# Mutating a minibinder against ribosomal protein bL21

The target is the bacterial large ribosomal subunit protein bL21.

Target sequence: MHAVMETGGKQYRVTTGDVVQVEKCVGQVGDKVEIRSLLLLQDDQGVTVDPEQIKTAKVVGEILQQGRNRKVVVFKKKRRKNYRRTQGHRQAFTRLKILEIVK

Starting binder sequence: SNYDMPYVETLDFTLELLLQQGNINTREAIRILRIMYNRLKKKIRKIKNKRRRRRELRILRRAYKSFVREIRRA

Predicted starting complex, target first:
């Protein structure tokens, strides 16, 4: 069974057992999260894309990691560091293990 | 996969699944693709950057037309 889920304004193709890096979700490592914004379900009966048919479905994930993308190399150079002082924010992300896709 | 997808890739994945489904007729396949196309258009229209919004809509529309032709040939 596959799903296309949406979280943080981005779409992800997932199946049970996948590990995906998504926009930051609230929670700690080990917490379960539910993602209910789905665009597509595919199973042995076919493809479901109608919002009314999908709205009861969810993807259950487990938080494996909370982190930030690295930009440290850019800020180590003196000229770039001075030029980008106010833009040093790293993008926060969450790594999820897809535990279950529930219809 | 592990990576976020552009809007057009979500439409392309929908097409891929429809072409793999052995017992769907052309009319049903196009209907499902159109529902996804309309959902993705709605999301793109919420993009605040006008240039990006226009570009994403253009890419999606061109892909949709091409994908409908692909279903009809299958």

Every structure here is computed, so each effect on binding is a prediction rather than a measurement.

## The binder's N-terminal loop and first helix

Trial 1. Y3L with L17F would impair recognition of the target. True?

Prediction: True, recognition falls below that of the starting design, which remains the incumbent, the best design so far. Binder L3 engages target Y12 and Q21, but F17 trades target V47 for H2, and binder M5 loses target V4. The ring may fit less well than leucine, though neither mutation is tested alone.

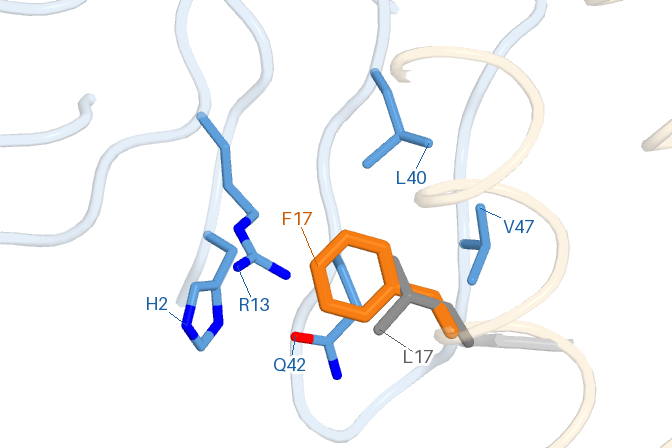
L17F with target H2, R13, L40, Q42 and V47, showing the old side chain in gray, the new in orange and the target in blue. Throughout, dashed lines are the polar contacts of just the one model drawn; the description keeps to bonds found in a majority of the models.

Trial 2. Which label fits F13W with L17H: beneficial, detrimental or neutral?

Prediction: Detrimental. Binder W13 leaves target H2 and reaches Q11 and Y12, while H17 gives up target V47 for H2. The binder's loop also loosens: D4 loses target Y12, and M5 loses target V4 and R13.

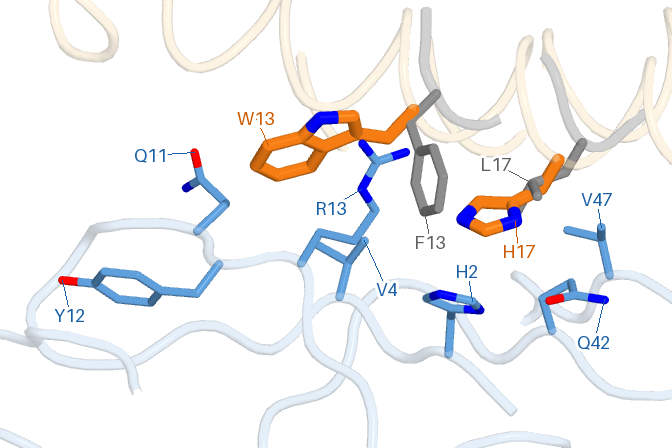
F13W and L17H with target H2, V4, Q11, Y12, R13, Q42 and V47.

Trial 3. Could you tell me whether D4A with F13R loses or gains affinity relative to the incumbent?

Prediction: It loses a great deal, and no reliable bound arrangement emerges. In the incumbent, D4 rests against target K10 and Y12, and F13 against target H2, V4 and R13. Removing a negative charge near a lysine and adding a positive one near an arginine could both hurt.

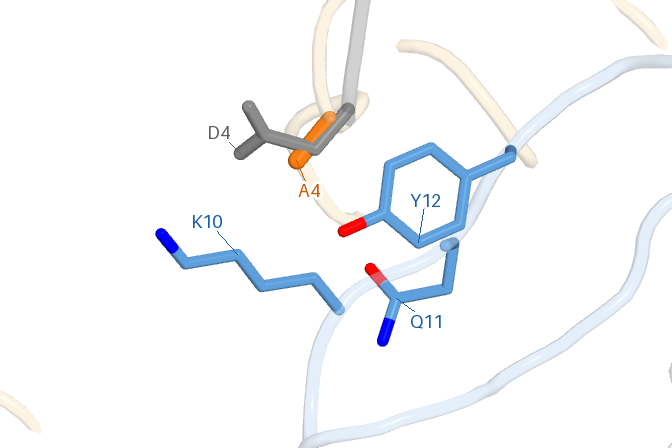
D4A beside target K10, Q11 and Y12.

Trial 4. What is the binding consequence of D4L with F13D?

Prediction: Decline. It is steep, leaving the binder's placement uncertain. Aspartate might seem a partner for target R13, but it probably cannot replace a ring covering the nonpolar target V4. D4L also removes the charge beside target K10.

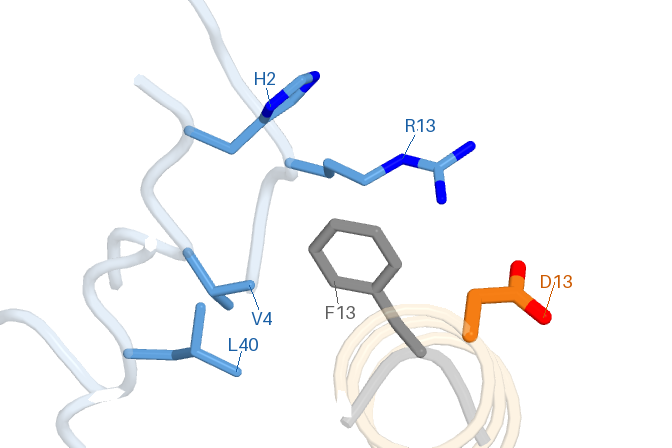
F13D laid onto the incumbent's pose, with target H2, V4, R13 and L40.

Trial 5. Does binding get worse or better with N2D and F13W?

Prediction: Worse, most likely. Binder N2 only grazes target V19 to Q21, and D2 finds no lasting partner. W13 adds target A3 and L40, yet binder D4 loses target Y12 and M5 loses target V4. A broader footprint at one position need not help the whole interface.

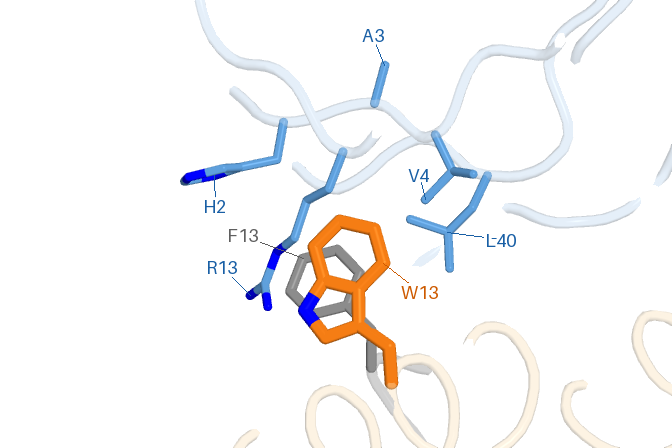
F13W among target H2, A3, V4, R13 and L40.

Trial 6. How would binding shift if the binder took on Y7H and D12R?

Prediction: It would likely weaken sharply, with no dependable model of the complex. Binder Y7 lies against target Q11, which a smaller ring may cover poorly. Binder D12 has no steady partner on the target, so contacts cannot explain any effect of its charge reversal.

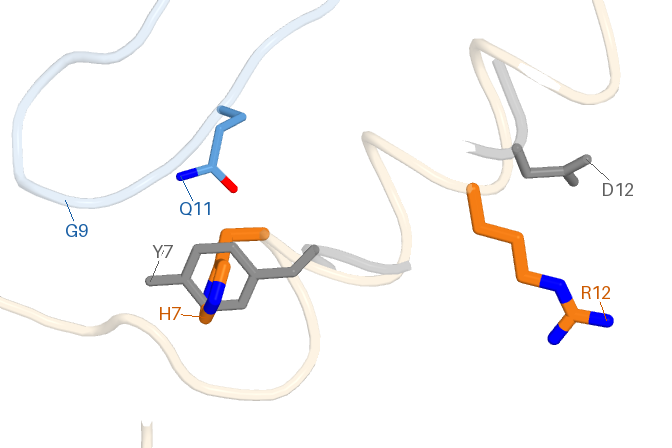
Y7H and D12R with target G9 and Q11.

## The second helix at target V49

Trial 7. I35E with M36V would impair recognition of the target. True?

Prediction: True, and severely; the binder cannot be placed with confidence. Both original residues touch target V49, and M36 also reaches target L39 and L40. A charge and a shorter side chain are plausibly poor matches for this greasy patch.

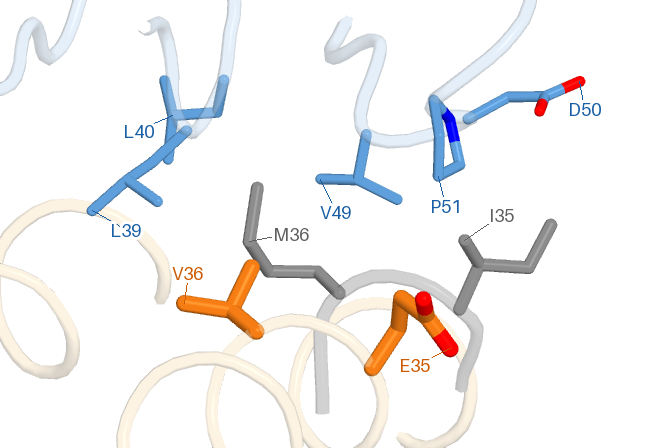
I35E and M36V with target L39, L40, V49, D50 and P51.

## Along the target's N-terminal strands

Trial 8. Is N2F with F13W beneficial, detrimental or neutral?

Prediction: Detrimental. Binder F2 makes no stable contact, and W13 moves from target H2 toward Q11 and Y12. Binder D4 loses target K10 and Y12, while M5 loses target V4. All three W13 variants so far disturb these loop residues, although each carries a second mutation.

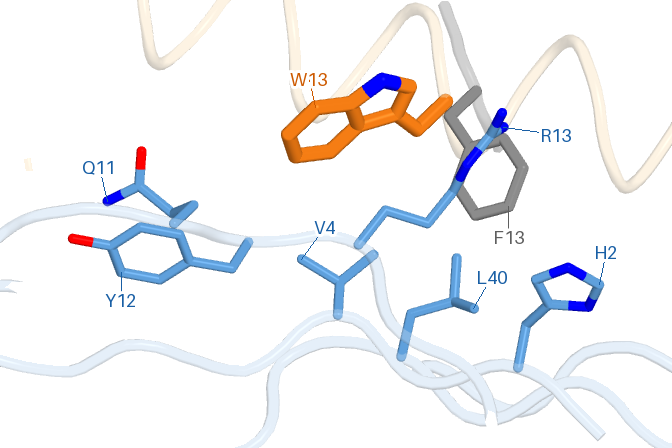
F13W with target H2, V4, Q11, Y12, R13 and L40.

Trial 9. Would you tell me whether S1M with L17D loses or gains affinity?

Prediction: It loses affinity. Binder position 1 stays unengaged. D17 forms a hydrogen bond to target H2 and a salt bridge to target R13, but abandons target L40 and V47. The binder shifts and sheds loop contacts, so the polar gains apparently do not repay the lost packing.

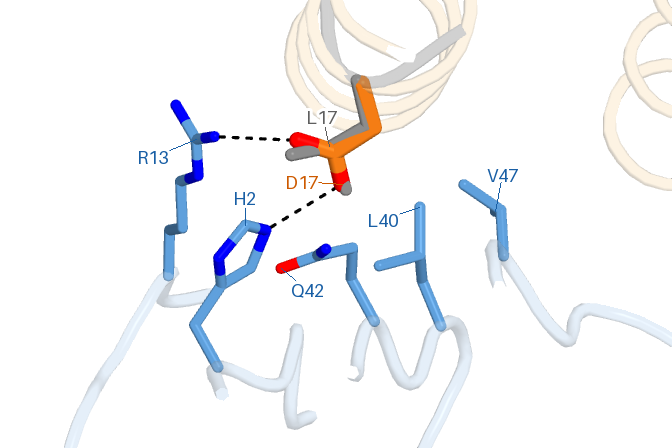
L17D with target H2, R13, L40, Q42 and V47, the incumbent laid onto the new pose.

Trial 10. What verdict describes the effect of S1E with M5F on binding?

Prediction: Decline. Binder M5 nestles against target V4 and R13 and shares a backbone hydrogen bond with target Q11. F5 keeps none of this, and its neighbors D4 and Y7 lose their contacts too. Position 1 stays free, suggesting that methionine helps pin the loop down.

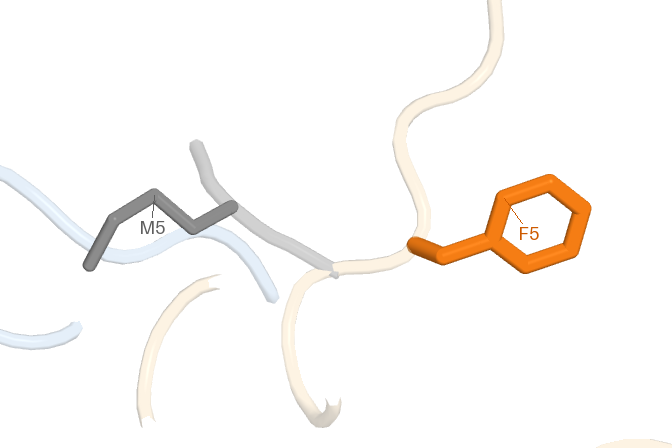
M5F, with the incumbent laid onto the new pose.

## Both helices around target L39 and L40

Trial 11. Can you tell me whether binding gets worse or better with T10Y and M36I?

Prediction: Much worse, most likely, with no trustworthy pose. Binder T10 only brushes target V4, Q11 and L39, but tyrosine may be too large for that space. Isoleucine, branched near the backbone, may also lack M36's reach toward target L39 and L40.

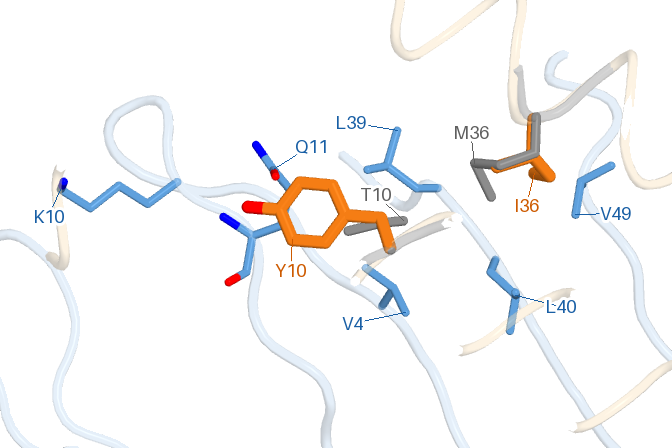
T10Y and M36I laid onto the incumbent's pose, with target V4, K10, Q11, L39, L40 and V49.

Trial 12. How would binding shift with S1W and M36L?

Prediction: It would likely weaken. Binder W1 finds target V72, where serine had no partner, and Y7 gains hydrogen bonds to target E6 and Q11. However, L36 keeps only target V49, losing L39 and L40. That loss may outweigh the additions, conservative as the swap looks.

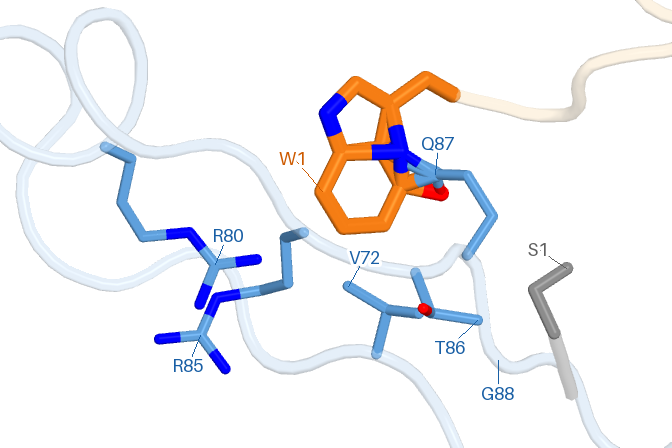
S1W with target V72, R80, R85, T86, Q87 and G88, the incumbent laid onto the new pose.

Trial 13. D4E with L17N would impair recognition of the target. True?

Prediction: True, badly enough that no convincing complex emerges. D4E keeps its charge but lengthens the side chain beside target K10 and Y12. L17N puts a polar amide where leucine meets target L40 and V47, chemically the likelier culprit.

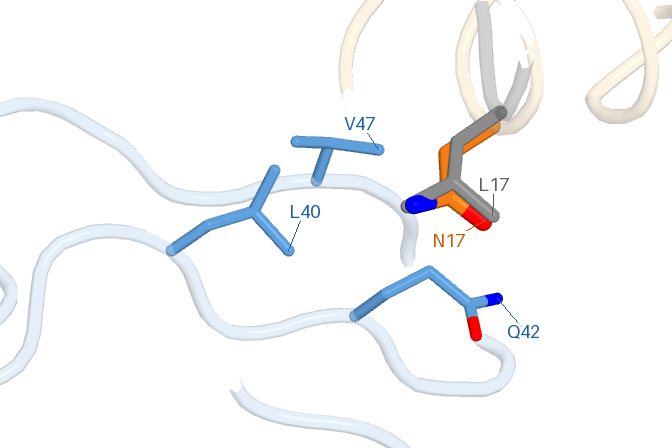
L17N beside target L40, Q42 and V47.

Trial 14. Which label suits L17T with Q21L: beneficial, detrimental or neutral?

Prediction: Detrimental, strongly so, and the pose is unresolved. Threonine is probably too short and polar to span target L40, Q42 and V47 as L17 does. Binder Q21 only skims target Q45 to V47, and leucine there does not rescue the pair.

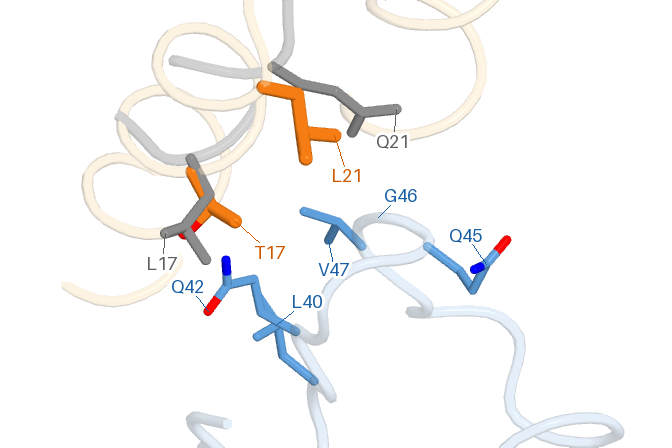
L17T and Q21L laid onto the incumbent's pose, with target L40, Q42, Q45, G46 and V47.

Trial 15. Please, does a binder with M36Q and L40Y lose or gain affinity?

Prediction: It loses heavily, with no clear docking position. Glutamine is nearly as long as methionine but brings a polar tip to target L39, L40 and V49. The binder's own L40 lightly touches target L39, where tyrosine might add crowding.

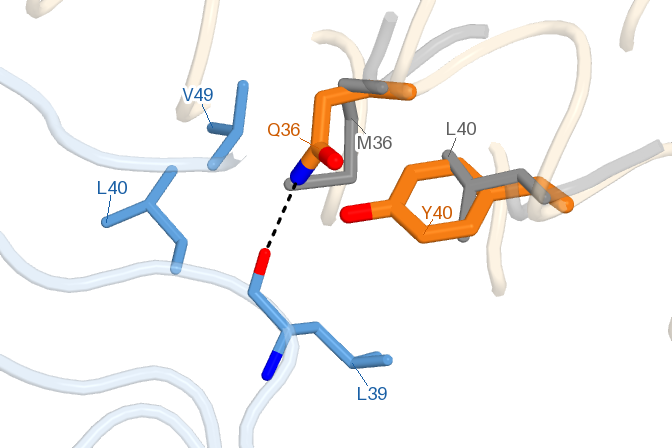
Binder M36Q and L40Y with target L39, L40 and V49.

Trial 16. What is the binding consequence of S1W with K43M?

Prediction: None. The variant performs about the same, and the incumbent stays. Binder M43 gives up lysine's salt bridge to target E6 but still lies against E6 and L39, adding Q11. W1 merely grazes target V19 and F75. The salt bridge therefore looks replaceable.

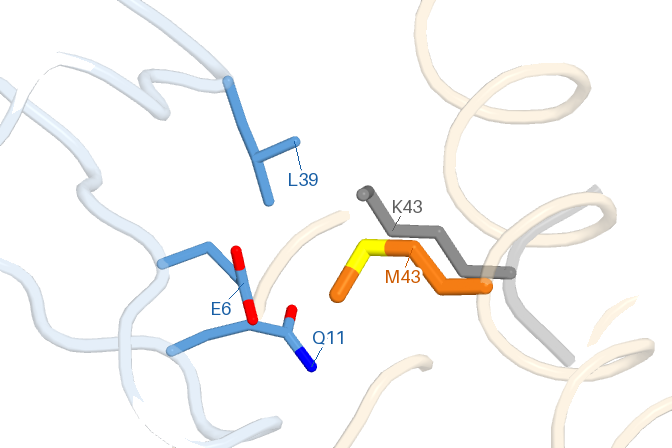
K43M with target E6, Q11 and L39.

## The patches at target V49 and V4

Trial 17. Does binding get worse or better with N2F and I35W?

Prediction: Worse, most likely. Binder W35 keeps target V49 and adds D50 and P51, while F2 loses asparagine's faint contact with target V19 to Q21. These contacts do not readily explain the decline.

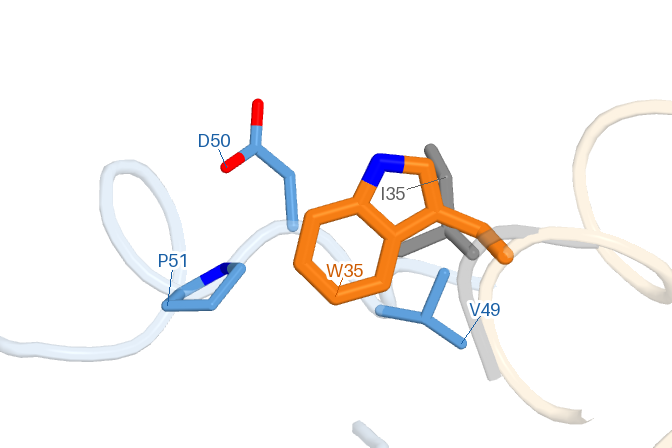
I35W with target V49, D50 and P51.

Trial 18. How would binding shift if the binder took on P6M and I35M?

Prediction: It would probably strengthen greatly, and this variant becomes the incumbent. Binder M35 retains target V49 and reaches D50. M6, like proline, hardly touches target Q11, but neighboring M5 now packs against target Q11 and Y12 while losing V4. Removing proline may free the loop, and flexible M35 may settle well against V49; neither mutation can take sole credit.

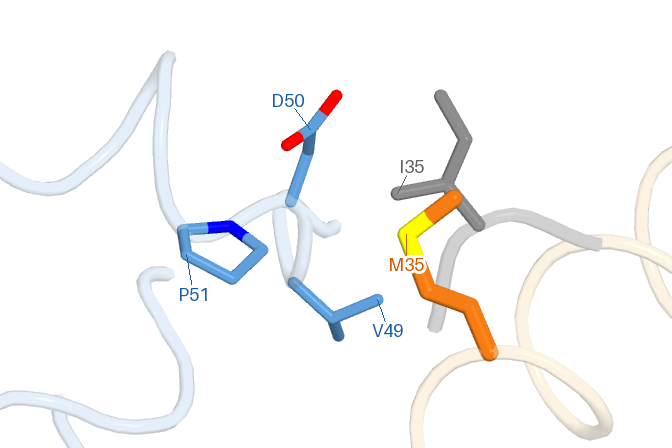
I35M with target V49, D50 and P51.

Trial 19. Added to this incumbent, T10L with F13W would impair recognition of the target. True?

Prediction: Not true; recognition improves, and both mutations are kept. Binder L10 packs against target V4 and L39, which threonine only brushed. W13 keeps target H2, V4 and R13 and adds L40. Binder M5 trades target Y12 for V4, Y3 gains target V20, and D4 holds its contacts. Tryptophan's value may depend on L10 or on the mutations carried forward.

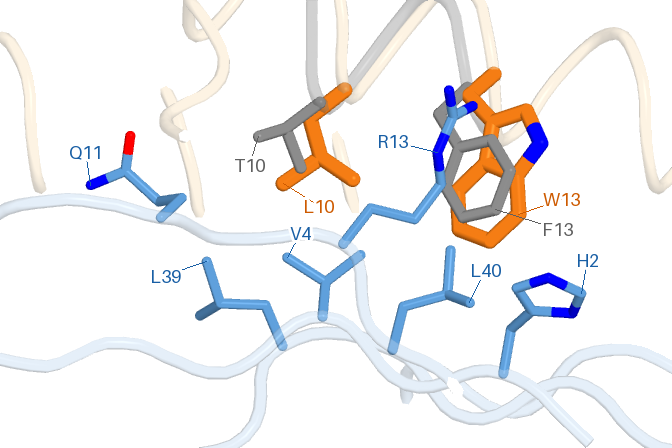
T10L and F13W with target H2, V4, Q11, R13, L39 and L40.

## The whole interface

The best design carries P6M, T10L, F13W and I35M. It is predicted to bind far better than the starting design, with a confidently modeled interface.

Final binder sequence: SNYDMMYVELLDWTLELLLQQGNINTREAIRILRMMYNRLKKKIRKIKNKRRRRRELRILRRAYKSFVREIRRA

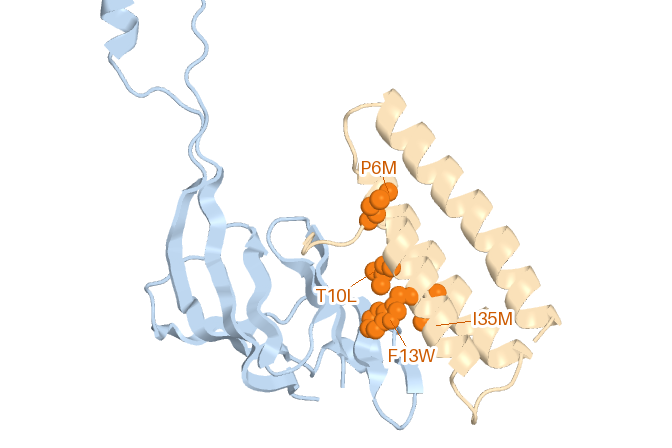
The final complex, with the target pale blue, the binder pale orange and the mutated side chains as orange spheres.

The predictions favor nonpolar coverage of target V4, L39, L40, V47 and V49. On the binder's first helix, that means leucine at 17 and an aromatic ring at 13, with tryptophan favored only in the design that also has L10. On the second helix, it means methionine at 36, and at 35 too, where it arrives together with M6.

Around that core, the best model keeps binder D4 beside target K10 and Y12, M5 bonded to the backbone of target Q11, and Y7 against the same residue. Binder R39, never mutated, hydrogen-bonds to the backbone of target L38 and V49, while position 43 appears to accept lysine or methionine.

Because mutations come in pairs, the warnings are inferences. The predictions disfavor charge at binder 13, polar or aromatic residues at 17, phenylalanine at 5, tyrosine at 10, glutamate or tryptophan at 35, and shorter or polar replacements at 36. Above all, they favor adding contacts while preserving the packing of the hydrophobic core.